# Reading a Binding Site Through a Nanobody's Substitutions

Near the end of this target's chain, a proline offers a rigid, greasy ring at the surface. The target is a HAD-superfamily subfamily IB hydrolase (TIGR01490) from Chryseolinea, possibly one domain of it, and the binder is a nanobody. The structures and binding effects described here are all computed; none is measured.

Target sequence: MAQKHLVLFDFDGTLTRKDTLFAFIRFYHGTFRFLLGFAWLTPVMVLYMTKLIRNDRAKEIVLKHFFGNVPVTRLRTKGIEFATTVVPNLLREQGLALLKDYKQKQYDIAVVSASPEDWVGPWCAQWQIRCLATQLETRDNLLTGKIKGQNCFGEEKARRIREAYDLAGYDRIIAYGDSRGDREMLALATDPHYRSIV

Starting binder sequence: QVQLQESGGGVVGPGGSLRLACAFSGRTSNLLRMAWFRQTPGEERDFVAAINMLFGIPSYGDFVEGRFTITRDNAKNTVNLQMNFLKPEDTADYYCAARERGQGLREYKYWGQGTQVTVSS

A model of the two together, with the target as the first chain:
Amino acid sequence: MAQKHLVLFDFDGTLTRKDTLFAFIRFYHGTFRFLLGFAWLTPVMVLYMTKLIRNDRAKEIVLKHFFGNVPVTRLRTKGIEFATTVVPNLLREQGLALLKDYKQKQYDIAVVSASPEDWVGPWCAQWQIRCLATQLETRDNLLTGKIKGQNCFGEEKARRIREAYDLAGYDRIIAYGDSRGDREMLALATDPHYRSIV
Amino acid sequence: QVQLQESGGGVVGPGGSLRLACAFSGRTSNLLRMAWFRQTPGEERDFVAAINMLFGIPSYGDFVEGRFTITRDNAKNTVNLQMNFLKPEDTADYYCAARERGQGLREYKYWGQGTQVTVSS
Repeated sequence: MAQKHLVLFDFDGTLTRKDTLFAFIRFYHGTFRFLLGFAWLTPVMVLYMTKLIRNDRAKEIVLKHFFGNVPVTRLRTKGIEFATTVVPNLLREQGLALLKDYKQKQYDIAVVSASPEDWVGPWCAQWQIRCLATQLETRDNLLTGKIKGQNCFGEEKARRIREAYDLAGYDRIIAYGDSRGDREMLALATDPHYRSIV
Repeated sequence: QVQLQESGGGVVGPGGSLRLACAFSGRTSNLLRMAWFRQTPGEERDFVAAINMLFGIPSYGDFVEGRFTITRDNAKNTVNLQMNFLKPEDTADYYCAARERGQGLREYKYWGQGTQVTVSS
């Protein structure tokens, strides 16, 4: 009997060695503005690391600082460029090997990421895999700095997956993640892999 | 190789509470999900609650409606089902089940003997 498999990958820290939000900010603004911006945002980073503010709130503050009032078309053009020229250098070799193997086996594959789809999406499109990622709010073709709906993190990852897939229709669900934001996604899996990609 | 033993069943009046425990032993390192099911004679088993053994994340059947809480006690190697606001409809045999890593979503390899819960009107 043919078995139907779903594979779920977290992106940042799982398929990539580094957080792509920070890498994209540095790519977009350059190293100097990146460092100045995060020096300015130090109180926010401290509050996030001490759990005094939520992940989604901290992310919106960062996004507003670096991308508020940026034209959507420019962000997306830079997102495609980043996915093509930078992300390949951030990929973990074992993660890429797994992706190639699962593609050859014709498994259903999704990337489930708290990073904005504006750059995760173009990368997924190159691989012809599904992208379930955080969406950025826009108004009048400008970024507001806010997240549209919910940050794709924690329970929202599980919700997005259930919305996109009929899980009961799969024999196996293989999932890879590396952080607390992946626990609910990993709990859906028949084969969870926590911090296993090097 | 994994043994499951339920306890805590009994008779209670409507609106009462019971706490079921499922002790697990043996080669338990591969256990991924533990669940409670219930069955009335002549009917199919109903899913009650489950807990993911990796992260302690619970899930519940629709009929639970917030009345039951599943927890894991690592010190005692038990999975507990706290049942509150019990109704006569909750009368059933309650079974503990366990699924190993790599089994299908609805495959439970290990089952306990069951414990009777009776809610008398």

Residues are numbered sequentially along each chain as shown. The proline is P192, in a strand with D191 and H193. Around it lie a loop with Y170 and D171, a strand with R172 and I173, and a helix carrying R183, E184, L186 and A187.

Three binder loops meet this surface in the starting model. In CDR1, L32 rests on the target's T190 and P192. In CDR2, N52, L54, F55 and I57 cover the helix and reach P192. In CDR3, R101, G102 and L105 line up along the strands. This design is the first incumbent, and each variant below is compared with the incumbent of its moment.

## 1. N30D + N52T

N30, in CDR1, has no steady contact with the target. N52, in CDR2, sits against the target's A187. Is the N30D + N52T variant predicted to strengthen or weaken binding?

Predicted to weaken it; the incumbent stays. The model gives no reliable placement for D30 or T52, so new contacts cannot be read. Threonine is shorter than asparagine and may cover A187 less well, but the two substitutions are not separated.

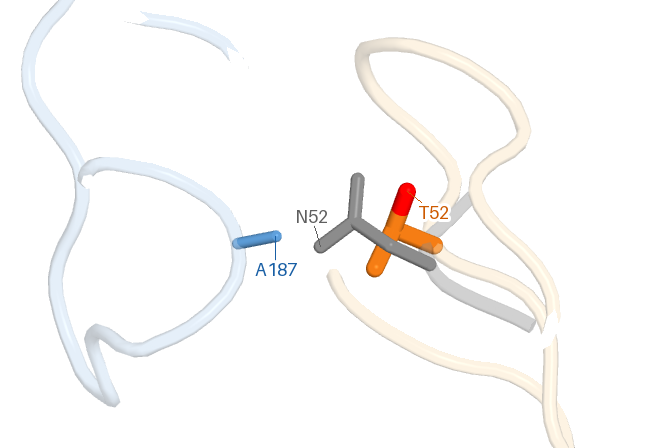
Close-up of N52T near the target's A187, with the old side chain in gray, the new one in orange and target residues in blue. Throughout, dashed lines are the polar contacts of just the one model drawn; only those that persist from model to model count as bonds in the text.

## 2. F55D + R106L

F55, in CDR2, lays its ring over the target's R183, L186 and Y194. R106, in CDR3, makes only slight contact with the target's A168. Is predicted binding lower or higher after F55D + R106L?

Lower, so the incumbent is unchanged. Neither new residue has a dependable pose. Aspartate is small and charged, a poor stand-in for an aromatic ring over L186, which may explain part of the loss.

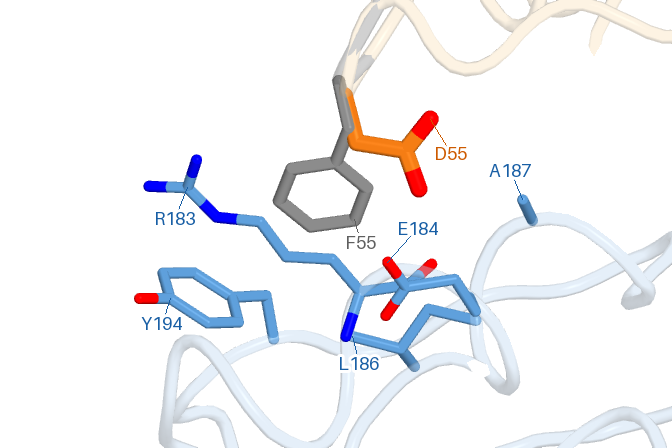
Close-up of F55D, laid onto the earlier design's pose, with the target's R183, E184, L186, A187 and Y194.

## 3. G102E + Q103H

G102, in CDR3, works through its backbone, which hydrogen-bonds to the target's R172 and to the backbone of T190. Its neighbor Q103 only grazes T190. True or false: with G102E + Q103H, the binder is predicted to bind the target less well than the incumbent.

True; it is predicted to bind less well, and the incumbent holds. The positions of E102 and H103 are too uncertain to interpret. Glycine has no side chain, so the bulk of glutamate may disturb a close backbone pairing.

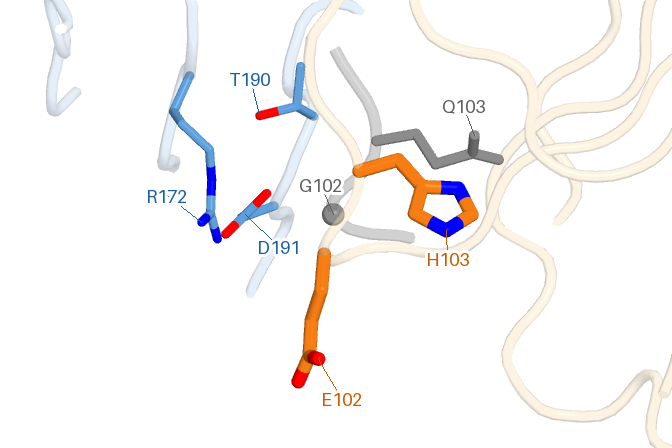
Close-up of G102E + Q103H beside the target's R172, T190 and D191.

## 4. F55D + R101G

F55 again starts on the target's R183, L186 and Y194. R101, in CDR3, lies against P192, and its side chain hydrogen-bonds to that residue's backbone. Would F55D + R101G be expected to strengthen or weaken binding?

To weaken it, by prediction, and the incumbent remains. No trustworthy contacts emerge for D55 or G101. Glycine has no side chain with which to replace arginine's hydrogen bond, a likely cost, though F55D may contribute as well.

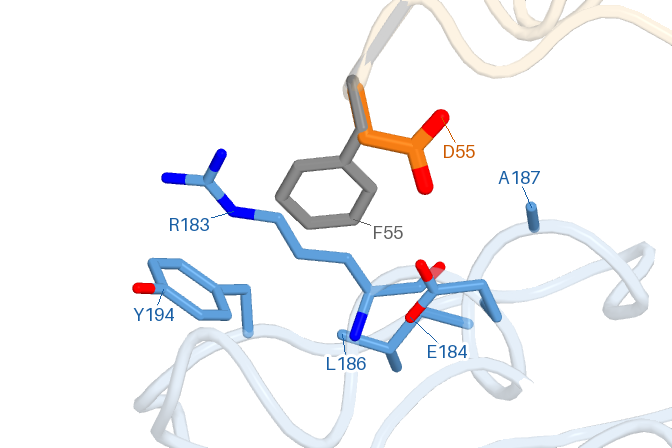
Close-up of F55D, laid onto the earlier design's pose, facing the target's R183, E184, L186, A187 and Y194.

## 5. L32S + I57N

L32, in CDR1, nestles against the target's T190 and P192. I57, in CDR2, covers R183, E184 and A187. After L32S + I57N, is predicted binding lower or higher?

Lower; the incumbent carries on. The model cannot settle S32 or N57 with confidence. Both substitutions put a polar side chain where a greasy one was packed, so lost hydrophobic contact is a reasonable inference, with the blame unshared between them.

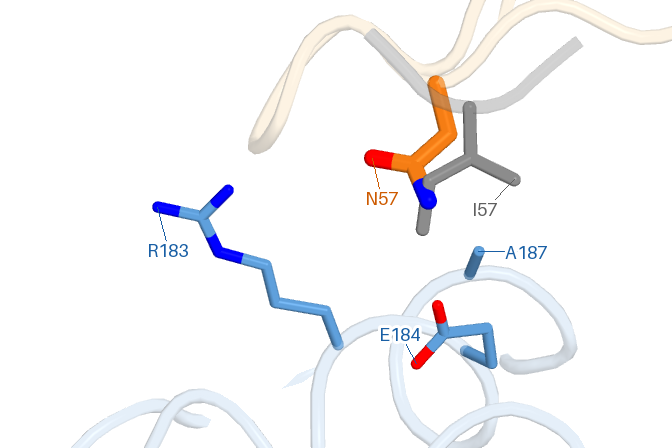
Close-up of I57N with the target's R183, E184 and A187.

## 6. F55D + G102L

This variant touches two places at once: F55, over the target's R183, L186 and Y194, and G102, whose backbone bonds with R172 and T190. True or false: F55D + G102L is predicted to leave the binder weaker than the incumbent.

True, and the incumbent is kept. Neither D55 nor L102 is placed reliably. Leucine is uncharged yet still brings bulk to a glycine position, so crowding there may matter; F55D could equally account for the drop.

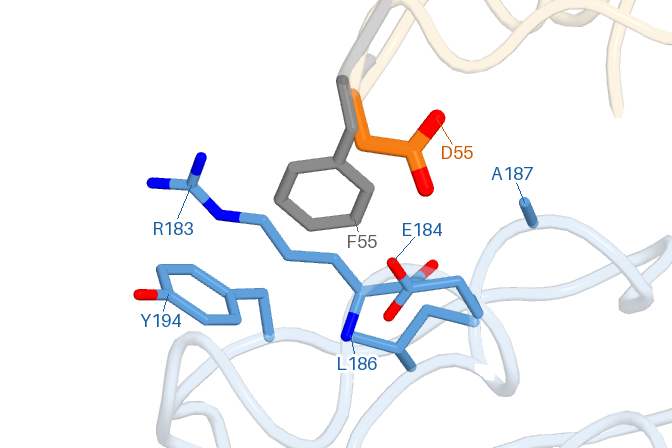
Close-up of F55D, laid onto the earlier design's pose, with the target's R183, E184, L186, A187 and Y194.

## 7. F55K + R101M

F55 contacts the target's R183, L186 and Y194, while R101 touches P192 and hydrogen-bonds to its backbone. Is the F55K + R101M variant predicted to strengthen or weaken binding?

Predicted to weaken it; the incumbent stands. The poses of K55 and M101 are unreliable. Lysine puts a positive charge near the target's R183, also positive, so repulsion is one possible reason, though R101M may share the blame.

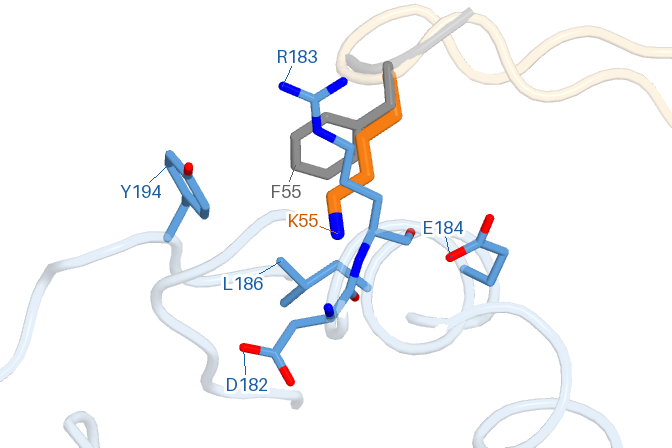
Close-up of F55K, laid onto the earlier design's pose, near the target's D182, R183, E184, L186 and Y194.

## 8. Q103A + R106K

Both residues sit in CDR3 and do little in the incumbent: Q103 brushes the target's T190, and R106 brushes A168. Is predicted binding lower or higher after Q103A + R106K?

Higher. This variant becomes the incumbent, carrying A103 and K106 forward. A103 lightly meets R172 and T190, and K106 still only skims A168. Such small changes do not explain the gain, and nothing shows which substitution earns it.

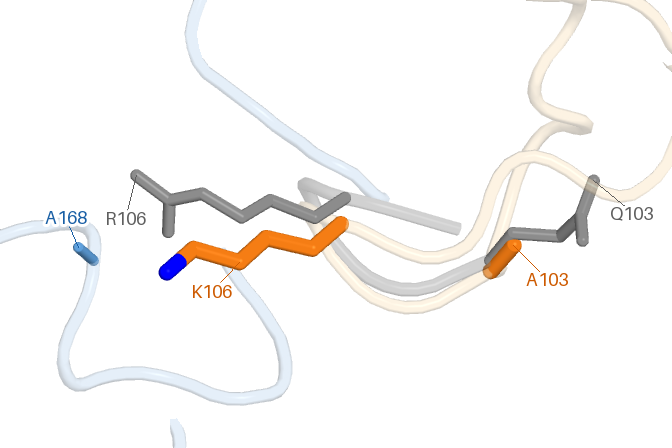
Close-up of Q103A + R106K by the target's A168.

## 9. M34V + R101I

M34, in CDR1, has no steady contact with the target. R101 lies on P192 and hydrogen-bonds to its backbone. True or false: with M34V + R101I, the binder is predicted to fall short of the incumbent.

True; predicted binding is weaker, and the incumbent stays. V34 is as detached as M34 was, while I101 only grazes T190. Isoleucine's side chain cannot form arginine's hydrogen bond, which is the likelier cause, though M34V is not tested alone.

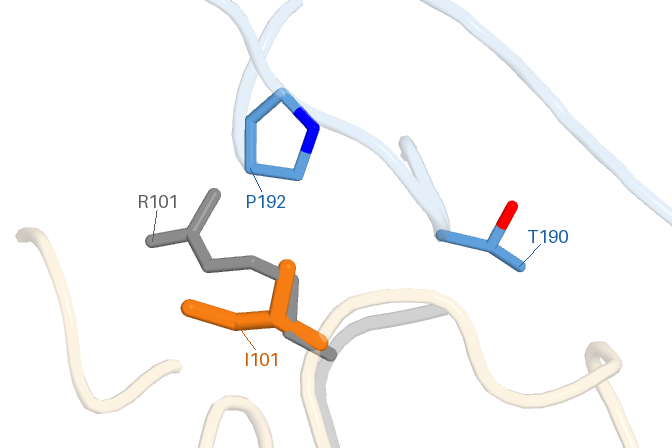
Close-up of R101I with the target's T190 and P192.

## 10. F55W + G102D

F55 holds the target's R183, L186 and Y194, and G102 pairs through its backbone with R172 and T190. Should F55W + G102D be expected to strengthen or weaken binding?

To weaken it, and by a large predicted margin; the incumbent is retained. Neither W55 nor D102 has a pose worth reading. Aspartate adds a charged side chain where glycine had none, a plausible source of trouble. Whether tryptophan alone would be tolerated remains open.

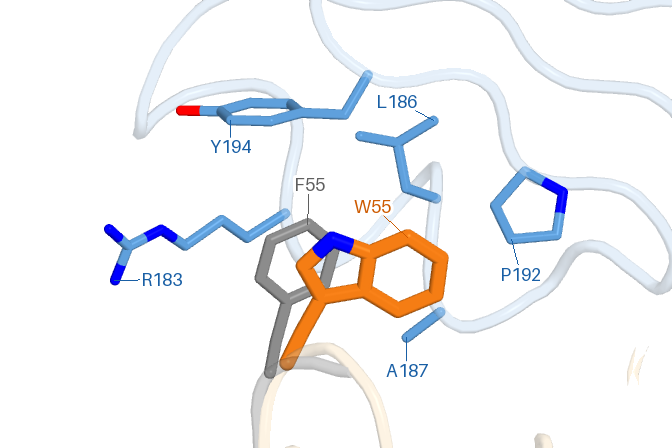
Close-up of F55W, laid onto the earlier design's pose, with the target's R183, L186, A187, P192 and Y194.

## 11. L32H + L105I

L32 packs against the target's T190 and P192, and L105, in CDR3, against I173 and T190. After L32H + L105I, does predicted binding come out lower or higher?

Much lower, leaving the incumbent in place. No dependable contacts are available for H32 or I105. Histidine is more polar than leucine and may suit the greasy contact with P192 poorly. Isoleucine is as greasy as leucine but shaped differently, and its share is unknown.

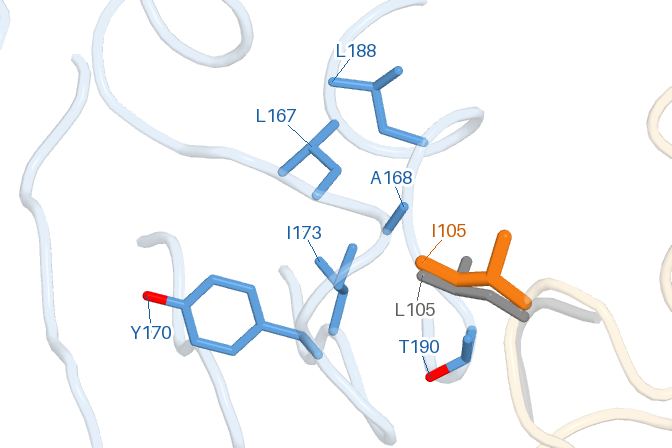
Close-up of L105I among the target's L167, A168, Y170, I173, L188 and T190.

## 12. G102D + L105S

G102 contributes its backbone bonds to the target's R172 and T190, and L105 covers I173 and T190. True or false: G102D + L105S is predicted to bind less well than the incumbent.

True, and far less well; the incumbent is unchanged. D102 and S105 are both placed without confidence. Serine is small and polar, so it probably cannot replace leucine's greasy contact with I173, but G102D may weigh just as heavily.

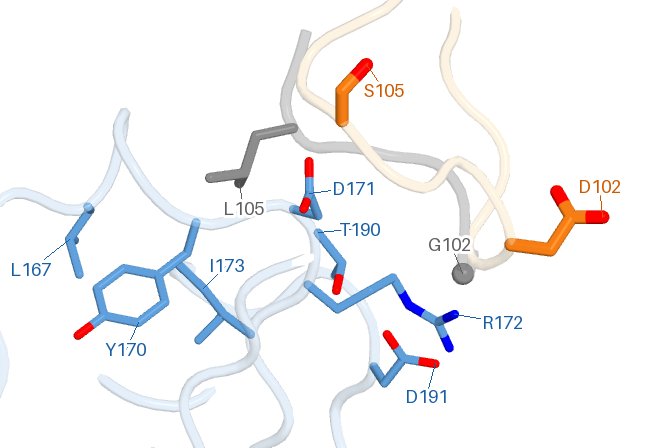
Close-up of G102D + L105S, laid onto the earlier design's pose, with the target's L167, Y170, D171, R172, I173, T190 and D191.

## 13. F55L + G104R

F55 rests on the target's R183, L186 and Y194. G104, in CDR3, comes lightly near D171 and T190. Is the F55L + G104R variant predicted to strengthen or weaken binding?

Predicted to weaken it, so the incumbent holds. Here the new contacts can be read: L55 touches R183, L186 and A187, with a backbone hydrogen bond to R183, and R104 lies on Q3. Yet the contact with Y194 goes, and the binder's L54 comes off P192. Those losses may outweigh the gains.

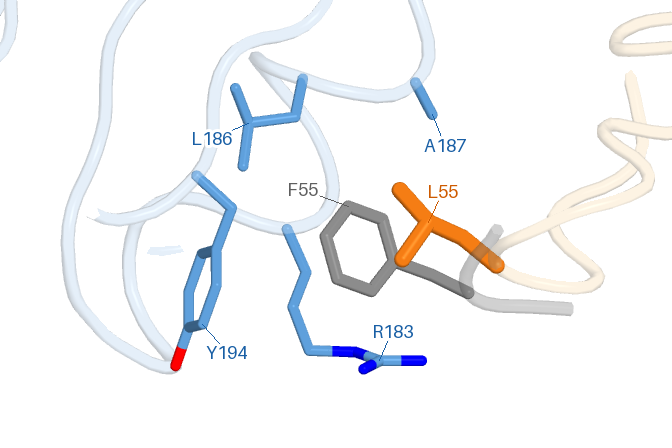
Close-up of F55L with the target's R183, L186, A187 and Y194.

## 14. N30D + L32V

N30 has no steady partner on the target, while its near neighbor L32 packs on T190 and P192. Is predicted binding lower or higher after N30D + L32V?

Much lower; the incumbent remains. D30 and V32 lack reliable poses. Valine is greasy but shorter than leucine, so it may fill the space by P192 less fully. The added negative charge of D30 cannot be ruled out.

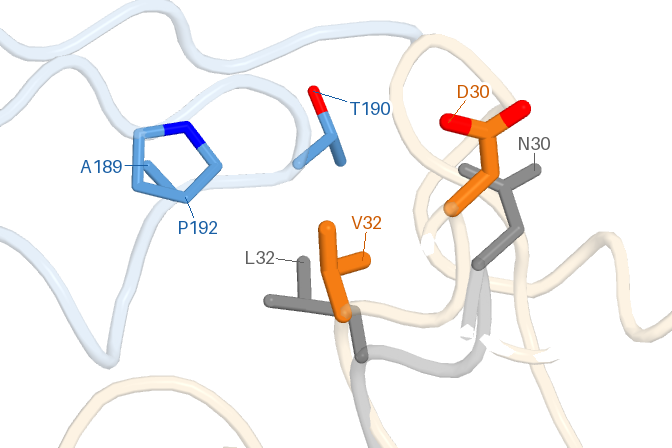
Close-up of N30D + L32V near the target's A189, T190 and P192.

## 15. L54M + R101W

L54, in CDR2, packs on the target's P192. R101 approaches the same proline from CDR3, with a side-chain hydrogen bond to its backbone. True or false: with L54M + R101W, the binder is predicted to bind less well than the incumbent.

False; it is predicted to bind better, and it becomes the incumbent with M54 and W101. M54 keeps its place on P192. W101 covers D191, P192 and H193 and retains a hydrogen bond to the backbone of P192. The broad aromatic surface probably helps, though L54M is not isolated.

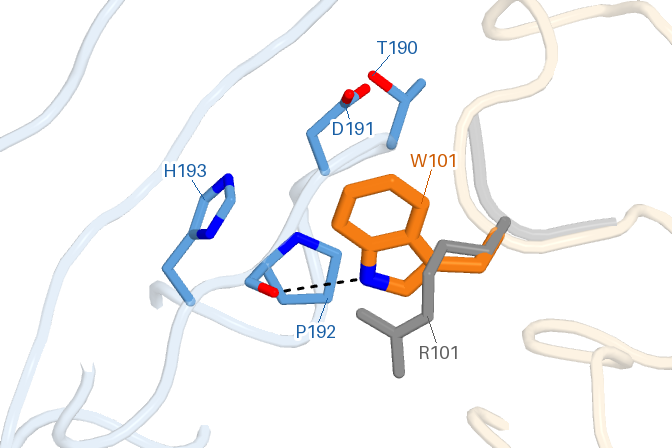
Close-up of R101W with the target's T190, D191, P192 and H193.

## 16. I57V + G104R

I57 packs on the target's R183, E184 and A187. G104 passes lightly by D171, R172 and T190. Would I57V + G104R be expected to strengthen or weaken binding?

To strengthen it, by prediction; V57 and R104 join the incumbent. V57 keeps all three of isoleucine's contacts, and R104 forms a salt bridge with D171. F55 gains a backbone hydrogen bond to R183 and a contact with P192, while M54 leaves that proline. The new pairing of opposite charges is the clearest likely reason.

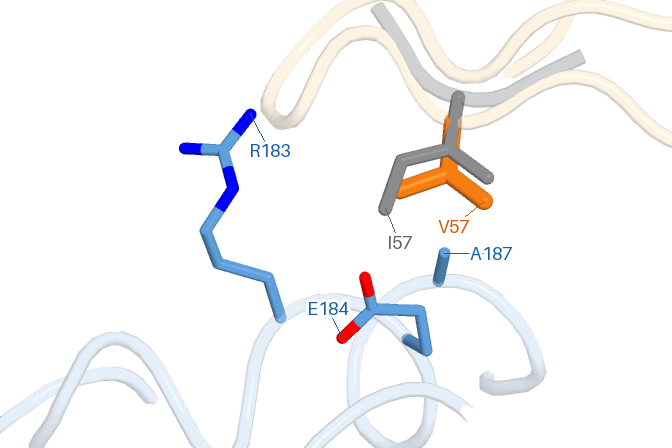
Close-up of I57V with the target's R183, E184 and A187.

## 17. N52Q + F55A

N52 sits on the target's A187. F55 now packs on L186 and P192, with its backbone hydrogen-bonded to R183. After N52Q + F55A, is predicted binding lower or higher?

Far lower, and the incumbent stays. Q52 and A55 cannot be placed with confidence. Alanine is much smaller than phenylalanine and probably leaves L186 and P192 poorly covered; the part played by N52Q is unclear.

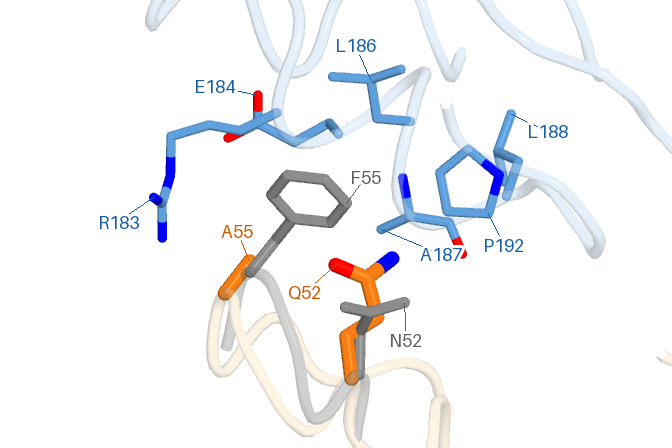
Close-up of N52Q + F55A, laid onto the earlier design's pose, with the target's R183, E184, L186, A187, L188 and P192.

## 18. F55Y + G102L

F55 keeps its contacts with the target's L186 and P192 and its backbone bond to R183, while G102 bonds through its backbone with R172 and T190. True or false: F55Y + G102L is predicted to bind less well than the incumbent.

True, and by a wide margin; the incumbent is retained. Neither Y55 nor L102 has a settled pose. Leucine's bulk at the glycine position is a possible cause, but tyrosine's added polar group may also count.

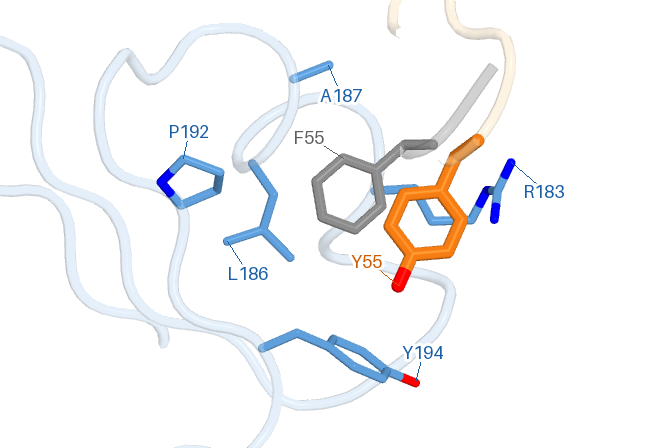
Close-up of F55Y, laid onto the earlier design's pose, with the target's R183, L186, A187, P192 and Y194.

## The best design and what the site wants

The best design is the variant from section 16, which combines Q103A, R106K, L54M, R101W, I57V and G104R. Its predicted binding is far stronger than the starting design's, and its modelled interface is confident.

Final binder sequence: QVQLQESGGGVVGPGGSLRLACAFSGRTSNLLRMAWFRQTPGEERDFVAAINMMFGVPSYGDFVEGRFTITRDNAKNTVNLQMNFLKPEDTADYYCAAREWGARLKEYKYWGQGTQVTVSS

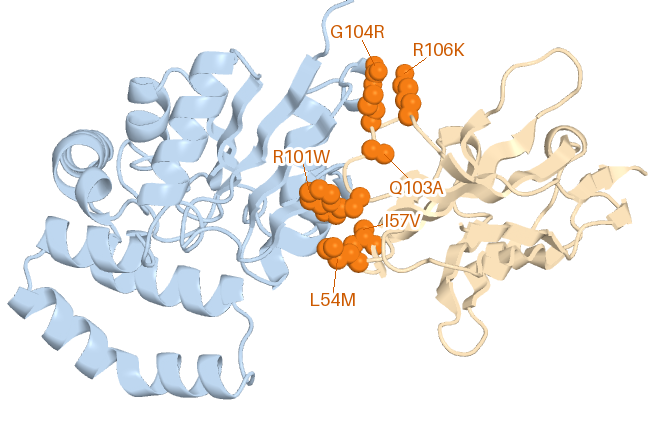
The whole final complex, with the target in pale blue, the binder in pale orange and the side chains that differ from the start as orange spheres.

The predictions favor a binder that covers P192 with greasy and aromatic surface. At position 101, tryptophan does this while keeping a hydrogen bond to the proline's backbone; glycine, methionine and isoleucine all appear in weaker variants. Leucine at 32 supports the same patch, and serine, histidine and valine there all accompany losses.

Over the helix, phenylalanine at 55 is the safest choice. Aspartate, lysine, alanine, leucine, tryptophan and tyrosine all come with weaker predicted binding, though always beside a second substitution. Position 57 accepts valine or isoleucine, while asparagine sits in a losing pair. Asparagine at 52 is best left alone.

Along the strands, position 102 favors glycine, whose backbone does the bonding; every side chain tried there accompanies a loss. Leucine at 105 covers I173 and T190. Arginine at 104 can pair with D171, but only one of its two variants shows that salt bridge. Lysine at 106 hydrogen-bonds to the backbone of A168 in the final model.

What to avoid, then, is polar or undersized side chains on the greasy patches, and any side chain at 102. Because every variant carries two substitutions, these remain predicted preferences, not proven rules.